User: The target here is a dinitrogenase iron-molybdenum cofactor biosynthesis protein from Methanobacterium, possibly just one domain of it, and the starting binder is a nanobody.
Target sequence: MIICVPSMESTGLLSKISTHFGKTPYFTILDMENNEIKTLETKKIESRHAGGKKTPAEIIIEINPDVVLCANLGLKAVEMLKEHGIKIYVEASGTVENSLKAYLNNELKLADENTACSEGH
Starting nanobody: QVQLVESGGGLVQAGDSLRLSCAASGRTLNVYRLGWFRQAPGKERERVASIEFLFDRTDYADSVKGRFTISRDNAKRTLYLQMNTLKPEDTAVYYCAALAGSGWRYWGQGTQVTVSS

Backbone model:
């Protein structure tokens, strides 16, 4: 199972999660098996706001993870990712480690139209 | 750029205990597991123990189970190996290592442990 986490840093599990999806500087990408990490990678993101050519949502679609863990996510991004079969969990906080533990303990909310952020991101 | 520095090695007698420490500094890029490896003269390097960050799950080589204990202190960024009931077969250079990405990418310089009979 591939998990993608918008992140502020490239320090793996200790990275703080991004609270602004559209301007996230990194994705932390984990391959999980039996609740254990098999691999952990960081992808640096150059968003359109920072001169990049693709939005963070478009980059996630190319990565094709099974799950995204984030603080919040705009309705447009939720719709795009769901159309590609990607599950999105919101209300993550703290570090990548905190968010991953919360997910594994069923403490995060699955995003839908009613839980999407309305910030227009 | 993780830097790892081992300490606590030395010469001891069979049956003695010894505690190794490994101080981690610098950027912990994609690190999610720490471990101890050892290499005796003329032998291949072998994994002794490891601990993963998510749940502190540990694993051990069969040759050290019940005698060695791996632990870590996140506040001090330090990895430990408690080695009890030491045997001459435990004589080796012991290395601290960090698993990052898909491999053991960061290594300390090693500390010598010598167990006399």
What is the target surface like, and how does the nanobody sit on it?

Reply: As its name says, the protein belongs to the machinery that builds the metal cofactor of nitrogenase. The site combines a strand running from E36 to T42, a helix stretch with L100, K101 and L104, and a loop around T11 to L14. It is a mixed surface: greasy patches from I37, L40, L100 and L104, with charges at E36, K38, E41 and K101.

Three nanobody loops meet it. In CDR1, N30 lies against L40 and E41 and hydrogen-bonds to T42, while Y32 covers I37 to L40 and its side chain hydrogen-bonds to the backbone of K38. In CDR2, F53 rests on L13, L54 sits against L100 and K101 with a backbone hydrogen bond to K101, and F55 covers K101 and L104. In CDR3, G101 and L40 pair backbone to backbone. Residues are numbered sequentially along each chain, not by an antibody scheme. Everything here, structures and binding effects alike, is computed, not measured.

User: The first step combines F53S and L54R in CDR2. How does it compare with the starting design?

Reply: Predicted binding is weaker, so the starting design remains the baseline. F53 and L54 are both greasy residues, one resting on the target's L13 and the other on L100 and K101. Neither S53 nor R54 can be placed reliably in the model. One likely factor is that R54 brings a positive charge close to K101, which is also positive, but the pair is not separated here.

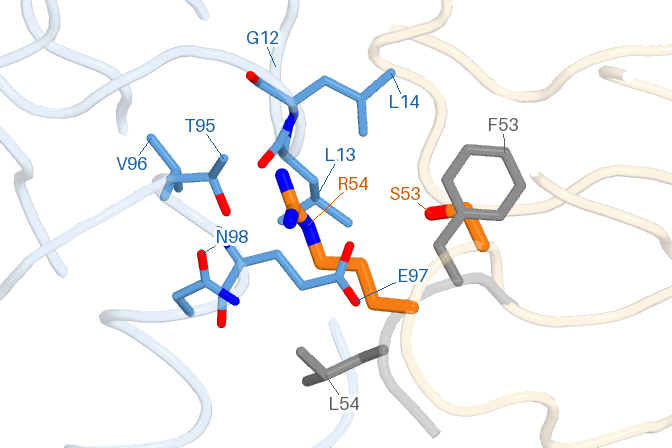
F53S and L54R laid onto the earlier pose, with old side chains gray, new ones orange and target residues, including L13 and E97, blue. Each close-up shows one of several predicted models, with close polar atoms joined by dashes; a bond that most other predictions lack is treated as absent in the text.

User: Next is a single substitution, R57T, at the far end of CDR2. What does it do?

Reply: It makes predicted binding weaker, and because it is alone, the effect belongs to this position. In the baseline, R57 only grazes the target's N34, N35 and E36. The model gives no dependable placement for T57. Arginine is long and positively charged, a plausible match for the acidic E36; threonine is short and neutral.

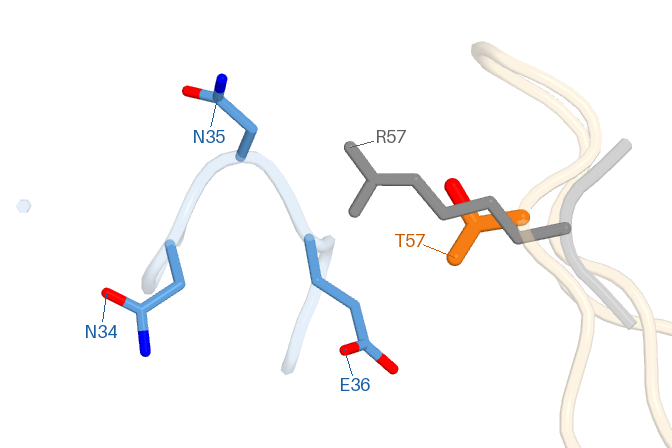
R57T beside target residues N34, N35 and E36.

User: What about L54W together with G101D, still on the starting design?

Reply: Weaker predicted binding again, and the baseline is unchanged. L54 touches L100 and K101, and G101 shares its backbone hydrogen bond with L40; after the substitutions, the position of both residues is uncertain. Tryptophan is much bulkier than leucine, so it may not fit the same space. Whether W54 or D101 does more harm cannot be told from this step.

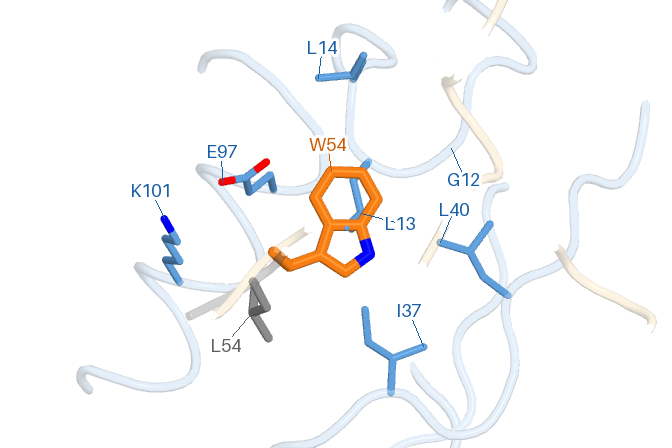
L54W laid onto the earlier pose, near target residues L13, I37, L40 and K101.

User: And a milder change at that leucine, L54I, paired with F55N?

Reply: This pair also comes out with weaker predicted binding than the starting design. F55 is the aromatic residue covering the target's K101 and L104, next to L54 on L100 and K101. Neither I54 nor N55 has a trustworthy modelled position. Asparagine is small and polar, so it probably offers L104 less greasy contact than phenylalanine, though the isoleucine may contribute too.

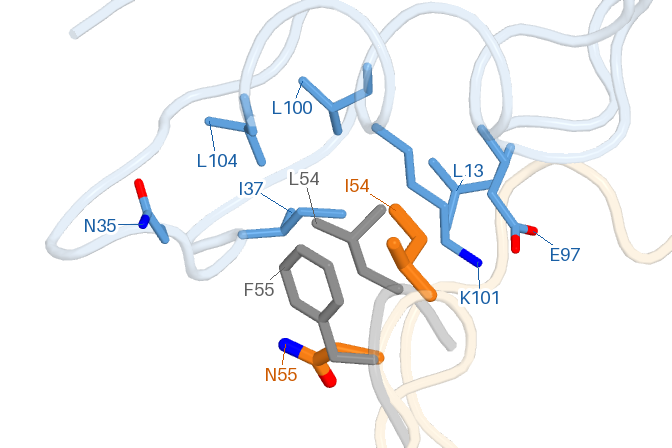
L54I and F55N laid onto the earlier pose, near target residues L100, K101 and L104.

User: Moving to CDR1, what does T28N do on its own?

Reply: Predicted binding is stronger, and T28N joins the baseline. The contacts do not say why: T28 lightly touches the target's T11 and L14, and N28 does the same. As the only substitution, it earns the credit, but the reason stays open.

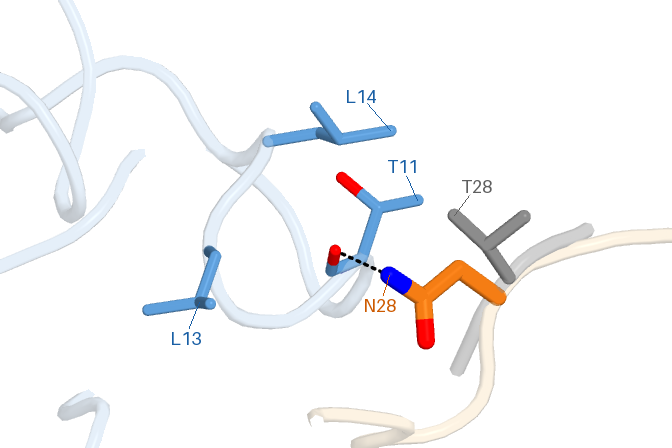
T28N beside target residues T11, L13 and L14.

User: With N28 in place, the next step is Y32Q/R33L/S102G. How does that fare?

Reply: Much weaker predicted binding, so N28 stays in a baseline that is otherwise the starting design. Y32 covers I37 to L40 and hydrogen-bonds to the K38 backbone, R33 forms a salt bridge with E36, and S102 lightly touches T39. None of the three replacements is placed with confidence. Leucine has no charge, so it cannot keep the salt bridge to E36, which is one probable loss among several.

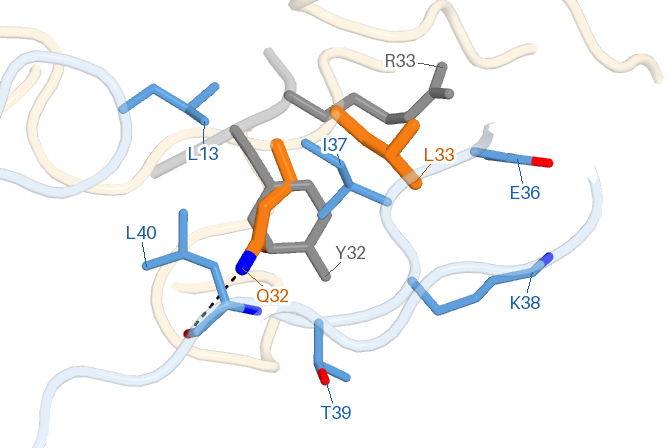
Y32Q and R33L near target residues E36, I37, K38, T39 and L40.

User: What happens with F53L in CDR2 and L99A in CDR3?

Reply: Predicted binding is much stronger, and both substitutions are carried forward with N28. The contacts do not account for it. F53 rests on the target's L13, whereas L53 only skims L13 and E97, so the visible contact actually shrinks. Residue 99 has no lasting contact with the target either before or after. The gain belongs to the pair, since neither change is tested alone.

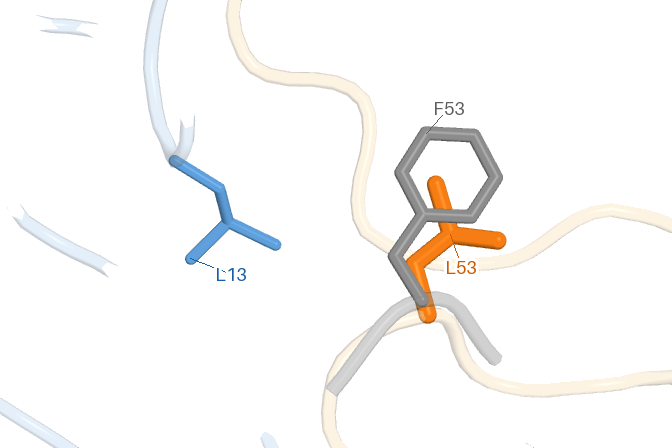
F53L beside target residue L13.

User: Now N28K and G101D go onto that baseline. What is the result?

Reply: Much weaker predicted binding, even though the listed contacts look the same. K28 still brushes T11 and L14, and D101 still shares a backbone hydrogen bond with L40. Both substitutions introduce a charge where there was none, which may carry a cost that contacts do not show. The step cannot say which charge matters more.

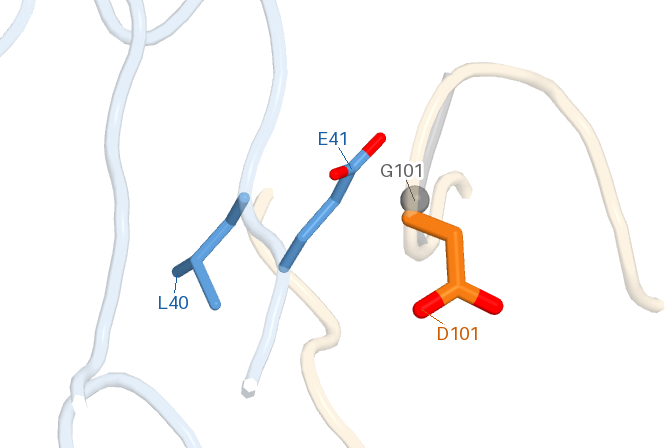
G101D beside target residues L40 and E41.

User: How about E52Y with L54K?

Reply: Predicted binding is much weaker than the baseline's. In that baseline E52 has no steady contact, while L54 touches I37, L100 and K101 and keeps its backbone hydrogen bond to K101. The model settles on no reliable position for Y52 or K54. As with arginine earlier, a lysine here likely sets a positive charge near the positive K101, although E52Y may share the blame.

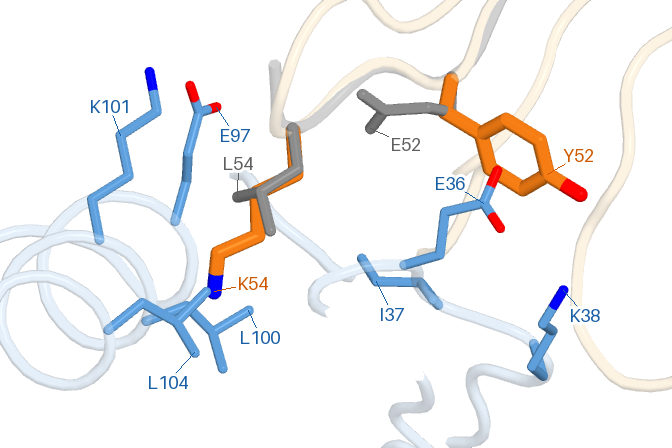
E52Y and L54K laid onto the earlier pose, near target residues I37, L100, K101 and L104.

User: The next step puts phenylalanine back at 53, L53F, and adds G101N.

Reply: That gives weaker predicted binding, and L53 and G101 both stay. F53 regains its fuller contact with L13, and N101 keeps the backbone hydrogen bond to L40, so the contacts would not have suggested a loss. The result is consistent with leucine suiting position 53, but G101N could equally be responsible.

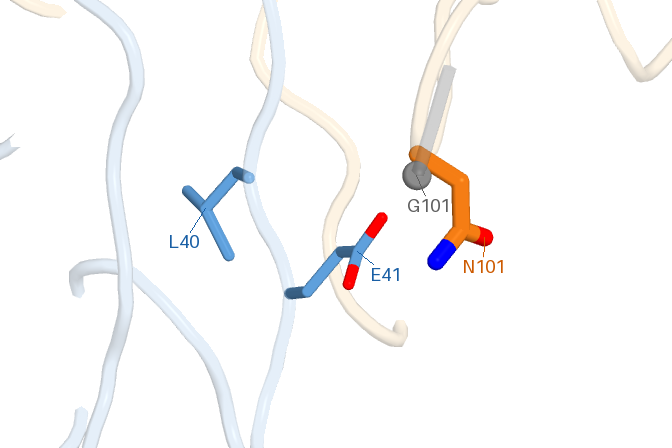
G101N beside target residues L40 and E41.

User: Then N28T/N30A/A100S, which returns position 28 to its original threonine?

Reply: Here predicted binding is stronger, and the baseline now carries T28, A30, L53, A99 and S100. T28 makes fuller contact with the target's T11. N30 gives up L40, E41 and its hydrogen bond to T42, and the much smaller A30 settles against T11 instead. S100 touches L40 as lightly as A100 did. Losing a hydrogen bond and still gaining is not explained by the contacts, and the three changes cannot be credited separately.

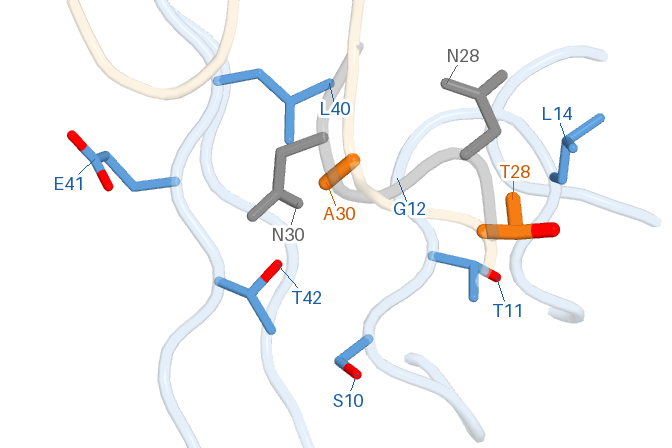
N28T and N30A near target residues T11, L40, E41 and T42.

User: Three neighbors in CDR2 change next: L53M/L54G/F55L. What follows?

Reply: Predicted binding becomes much weaker. L53 touches L13 and E97 only lightly, but L54 and F55 together cover I37, L100, K101 and L104. None of the new residues has a well-defined place in the model. Glycine has no side chain to fill the space of L54, so lost greasy contact is a reasonable guess, with the other two changes possibly adding to it.

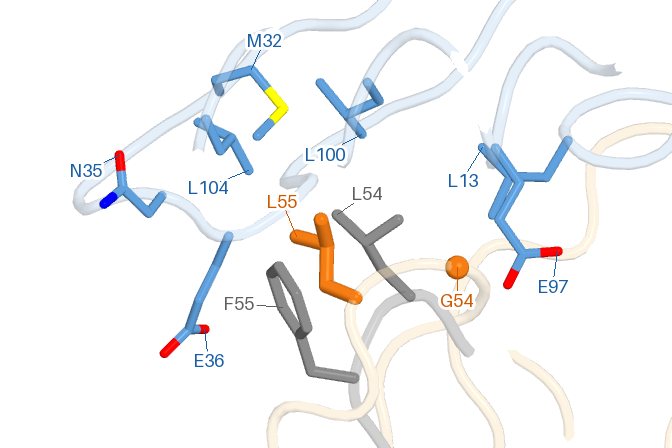
L54G and F55L near target residues L100 and L104.

User: What about swapping one aromatic for another with Y32W, together with G101F?

Reply: Much weaker predicted binding, and the baseline keeps Y32 and G101. Y32 spans I37 to L40 and hydrogen-bonds to the K38 backbone, while G101 pairs with L40. Both replacements are modelled without confidence. Tryptophan keeps an aromatic ring but lacks tyrosine's hydroxyl and is larger, which may matter; the bulky F101 is an equally good suspect.

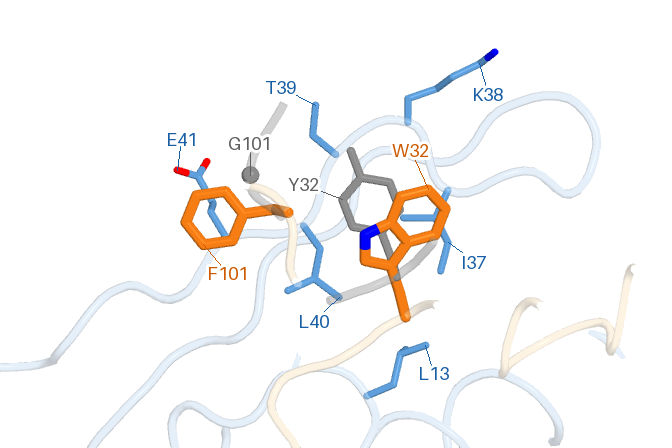
Y32W and G101F near target residues I37, K38, T39, L40 and E41.

User: And L29V with G101Y?

Reply: Predicted binding is again much weaker. L29 merely brushes T11, and V29 is a modest trim of a similar greasy side chain. G101 is the residue paired with L40, and tyrosine puts a large ring where glycine has no side chain. Crowding there is a plausible cause, but neither new residue is placed reliably and the two are not tested apart.

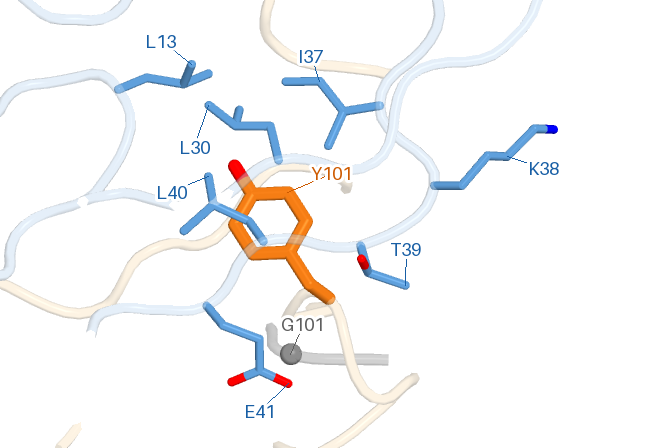
G101Y laid onto the earlier pose, near target residues K38, T39, L40 and E41.

User: Suppose asparagine returns at position 30, as A30N, along with R105Q?

Reply: Weaker predicted binding results, so A30 stays. N30 recovers its contacts with L40 and E41 and its hydrogen bond to T42, but leaves T11. Elsewhere, R33 loses a hydrogen bond to the backbone of I37, which may offset that recovery. Residue 105 has no steady target contact in either form, though R105Q still cannot be ruled out as a contributor.

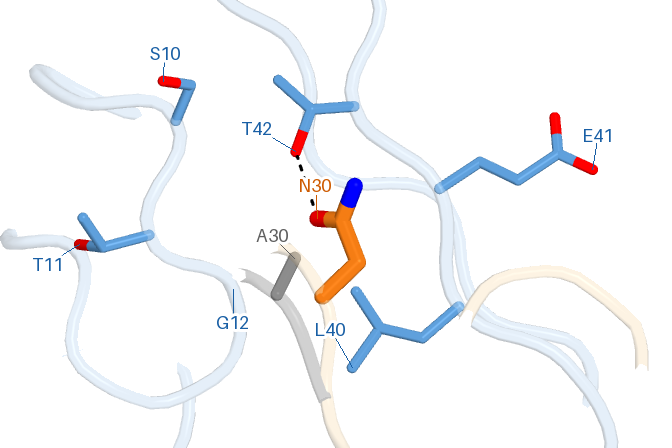
A30N near target residues T11, L40, E41 and T42.

User: What does V31I/Y32H/G101M do?

Reply: It leaves predicted binding much weaker. V31 barely reaches L13, so the more exposed losses are at Y32, with its broad contact and hydrogen bond to K38, and at G101. All three new residues have uncertain positions. Histidine is smaller than tyrosine and has no hydroxyl, which may explain part of the drop, alongside the long side chain of M101.

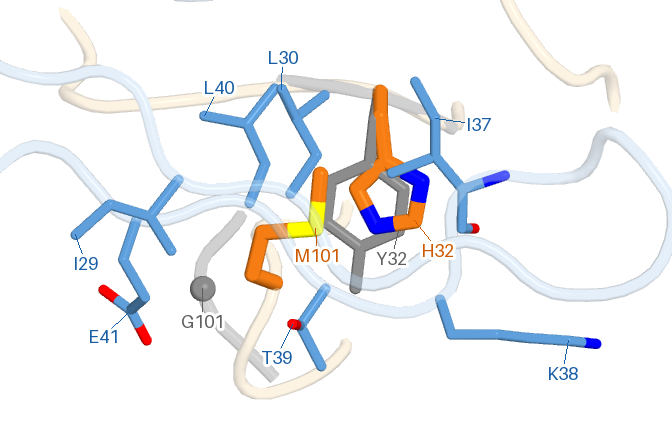
Y32H and G101M laid onto the earlier pose, near target residues I37, K38, T39 and L40.

User: And F55Y with S102G?

Reply: Predicted binding is weaker, though the contacts hardly move. Y55 still covers K101 and L104, and G102 still brushes T39 and E41. The added hydroxyl makes residue 55 more polar beside L104, which may be unfavorable, but S102G could also be the cause.

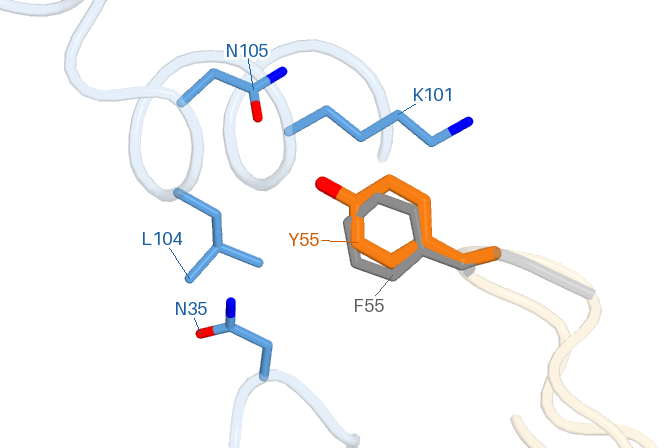
F55Y near target residues N35, K101, L104 and N105.

User: So which design is best overall, and how does it differ from the start?

Reply: The best is the baseline set by N28T/N30A/A100S. Compared with the start it carries N30A, F53L, L99A and A100S, with T28 back to its original identity, and its predicted binding is much stronger.
Final nanobody: QVQLVESGGGLVQAGDSLRLSCAASGRTLAVYRLGWFRQAPGKERERVASIELLFDRTDYADSVKGRFTISRDNAKRTLYLQMNTLKPEDTAVYYCAAASGSGWRYWGQGTQVTVSS

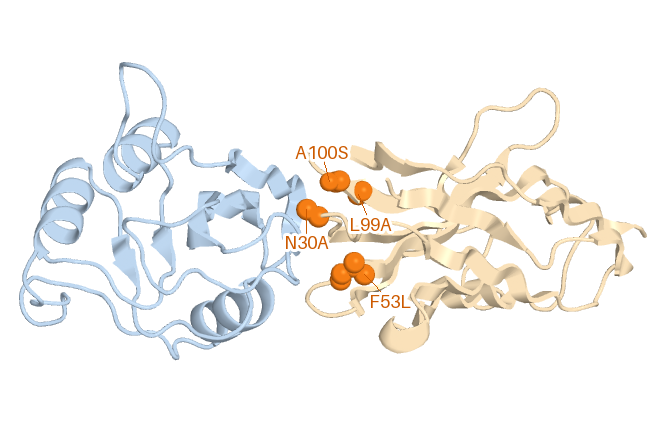
The whole final complex, with the target pale blue, the nanobody pale orange and the side chains that differ from the start as orange spheres.

User: What does this target want from a binder, then?

Reply: The predictions favor Y32 as the anchor on the I37 to L40 strand: a large aromatic ring with a hydroxyl that can reach the K38 backbone. Q, W and H all come with much weaker predicted binding, though always alongside other changes. Next to it, a positive residue suits E36. R33 forms the salt bridge and also bonds to the I37 backbone, and its only replacement, leucine, is tested in company.

On the helix side, L54 and F55 cover I37, L100, K101 and L104. R, W, I, K and G at 54, and N, L and Y at 55, all appear in weaker steps, so a leucine followed by a phenylalanine is the favored pair, and extra positive charge near K101 is best avoided. None of these is isolated. R57, which bonds to the N34 backbone in the final model, has the cleanest evidence, because R57T weakens predicted binding by itself.

G101 is best left without a side chain beside L40: D, N, F, Y and M all accompany losses, again never alone. Position 53 seems to prefer leucine to phenylalanine, but that rests on paired changes. Near T11, small residues at 28 and 30 do well together, yet T28N also helps on its own while N30 is present, so the best choice at 28 probably depends on its neighbors.

A final caution is that more contact does not always mean stronger predicted binding here. F53 and N30 both touch more of the target than their replacements, and both are absent from the best design.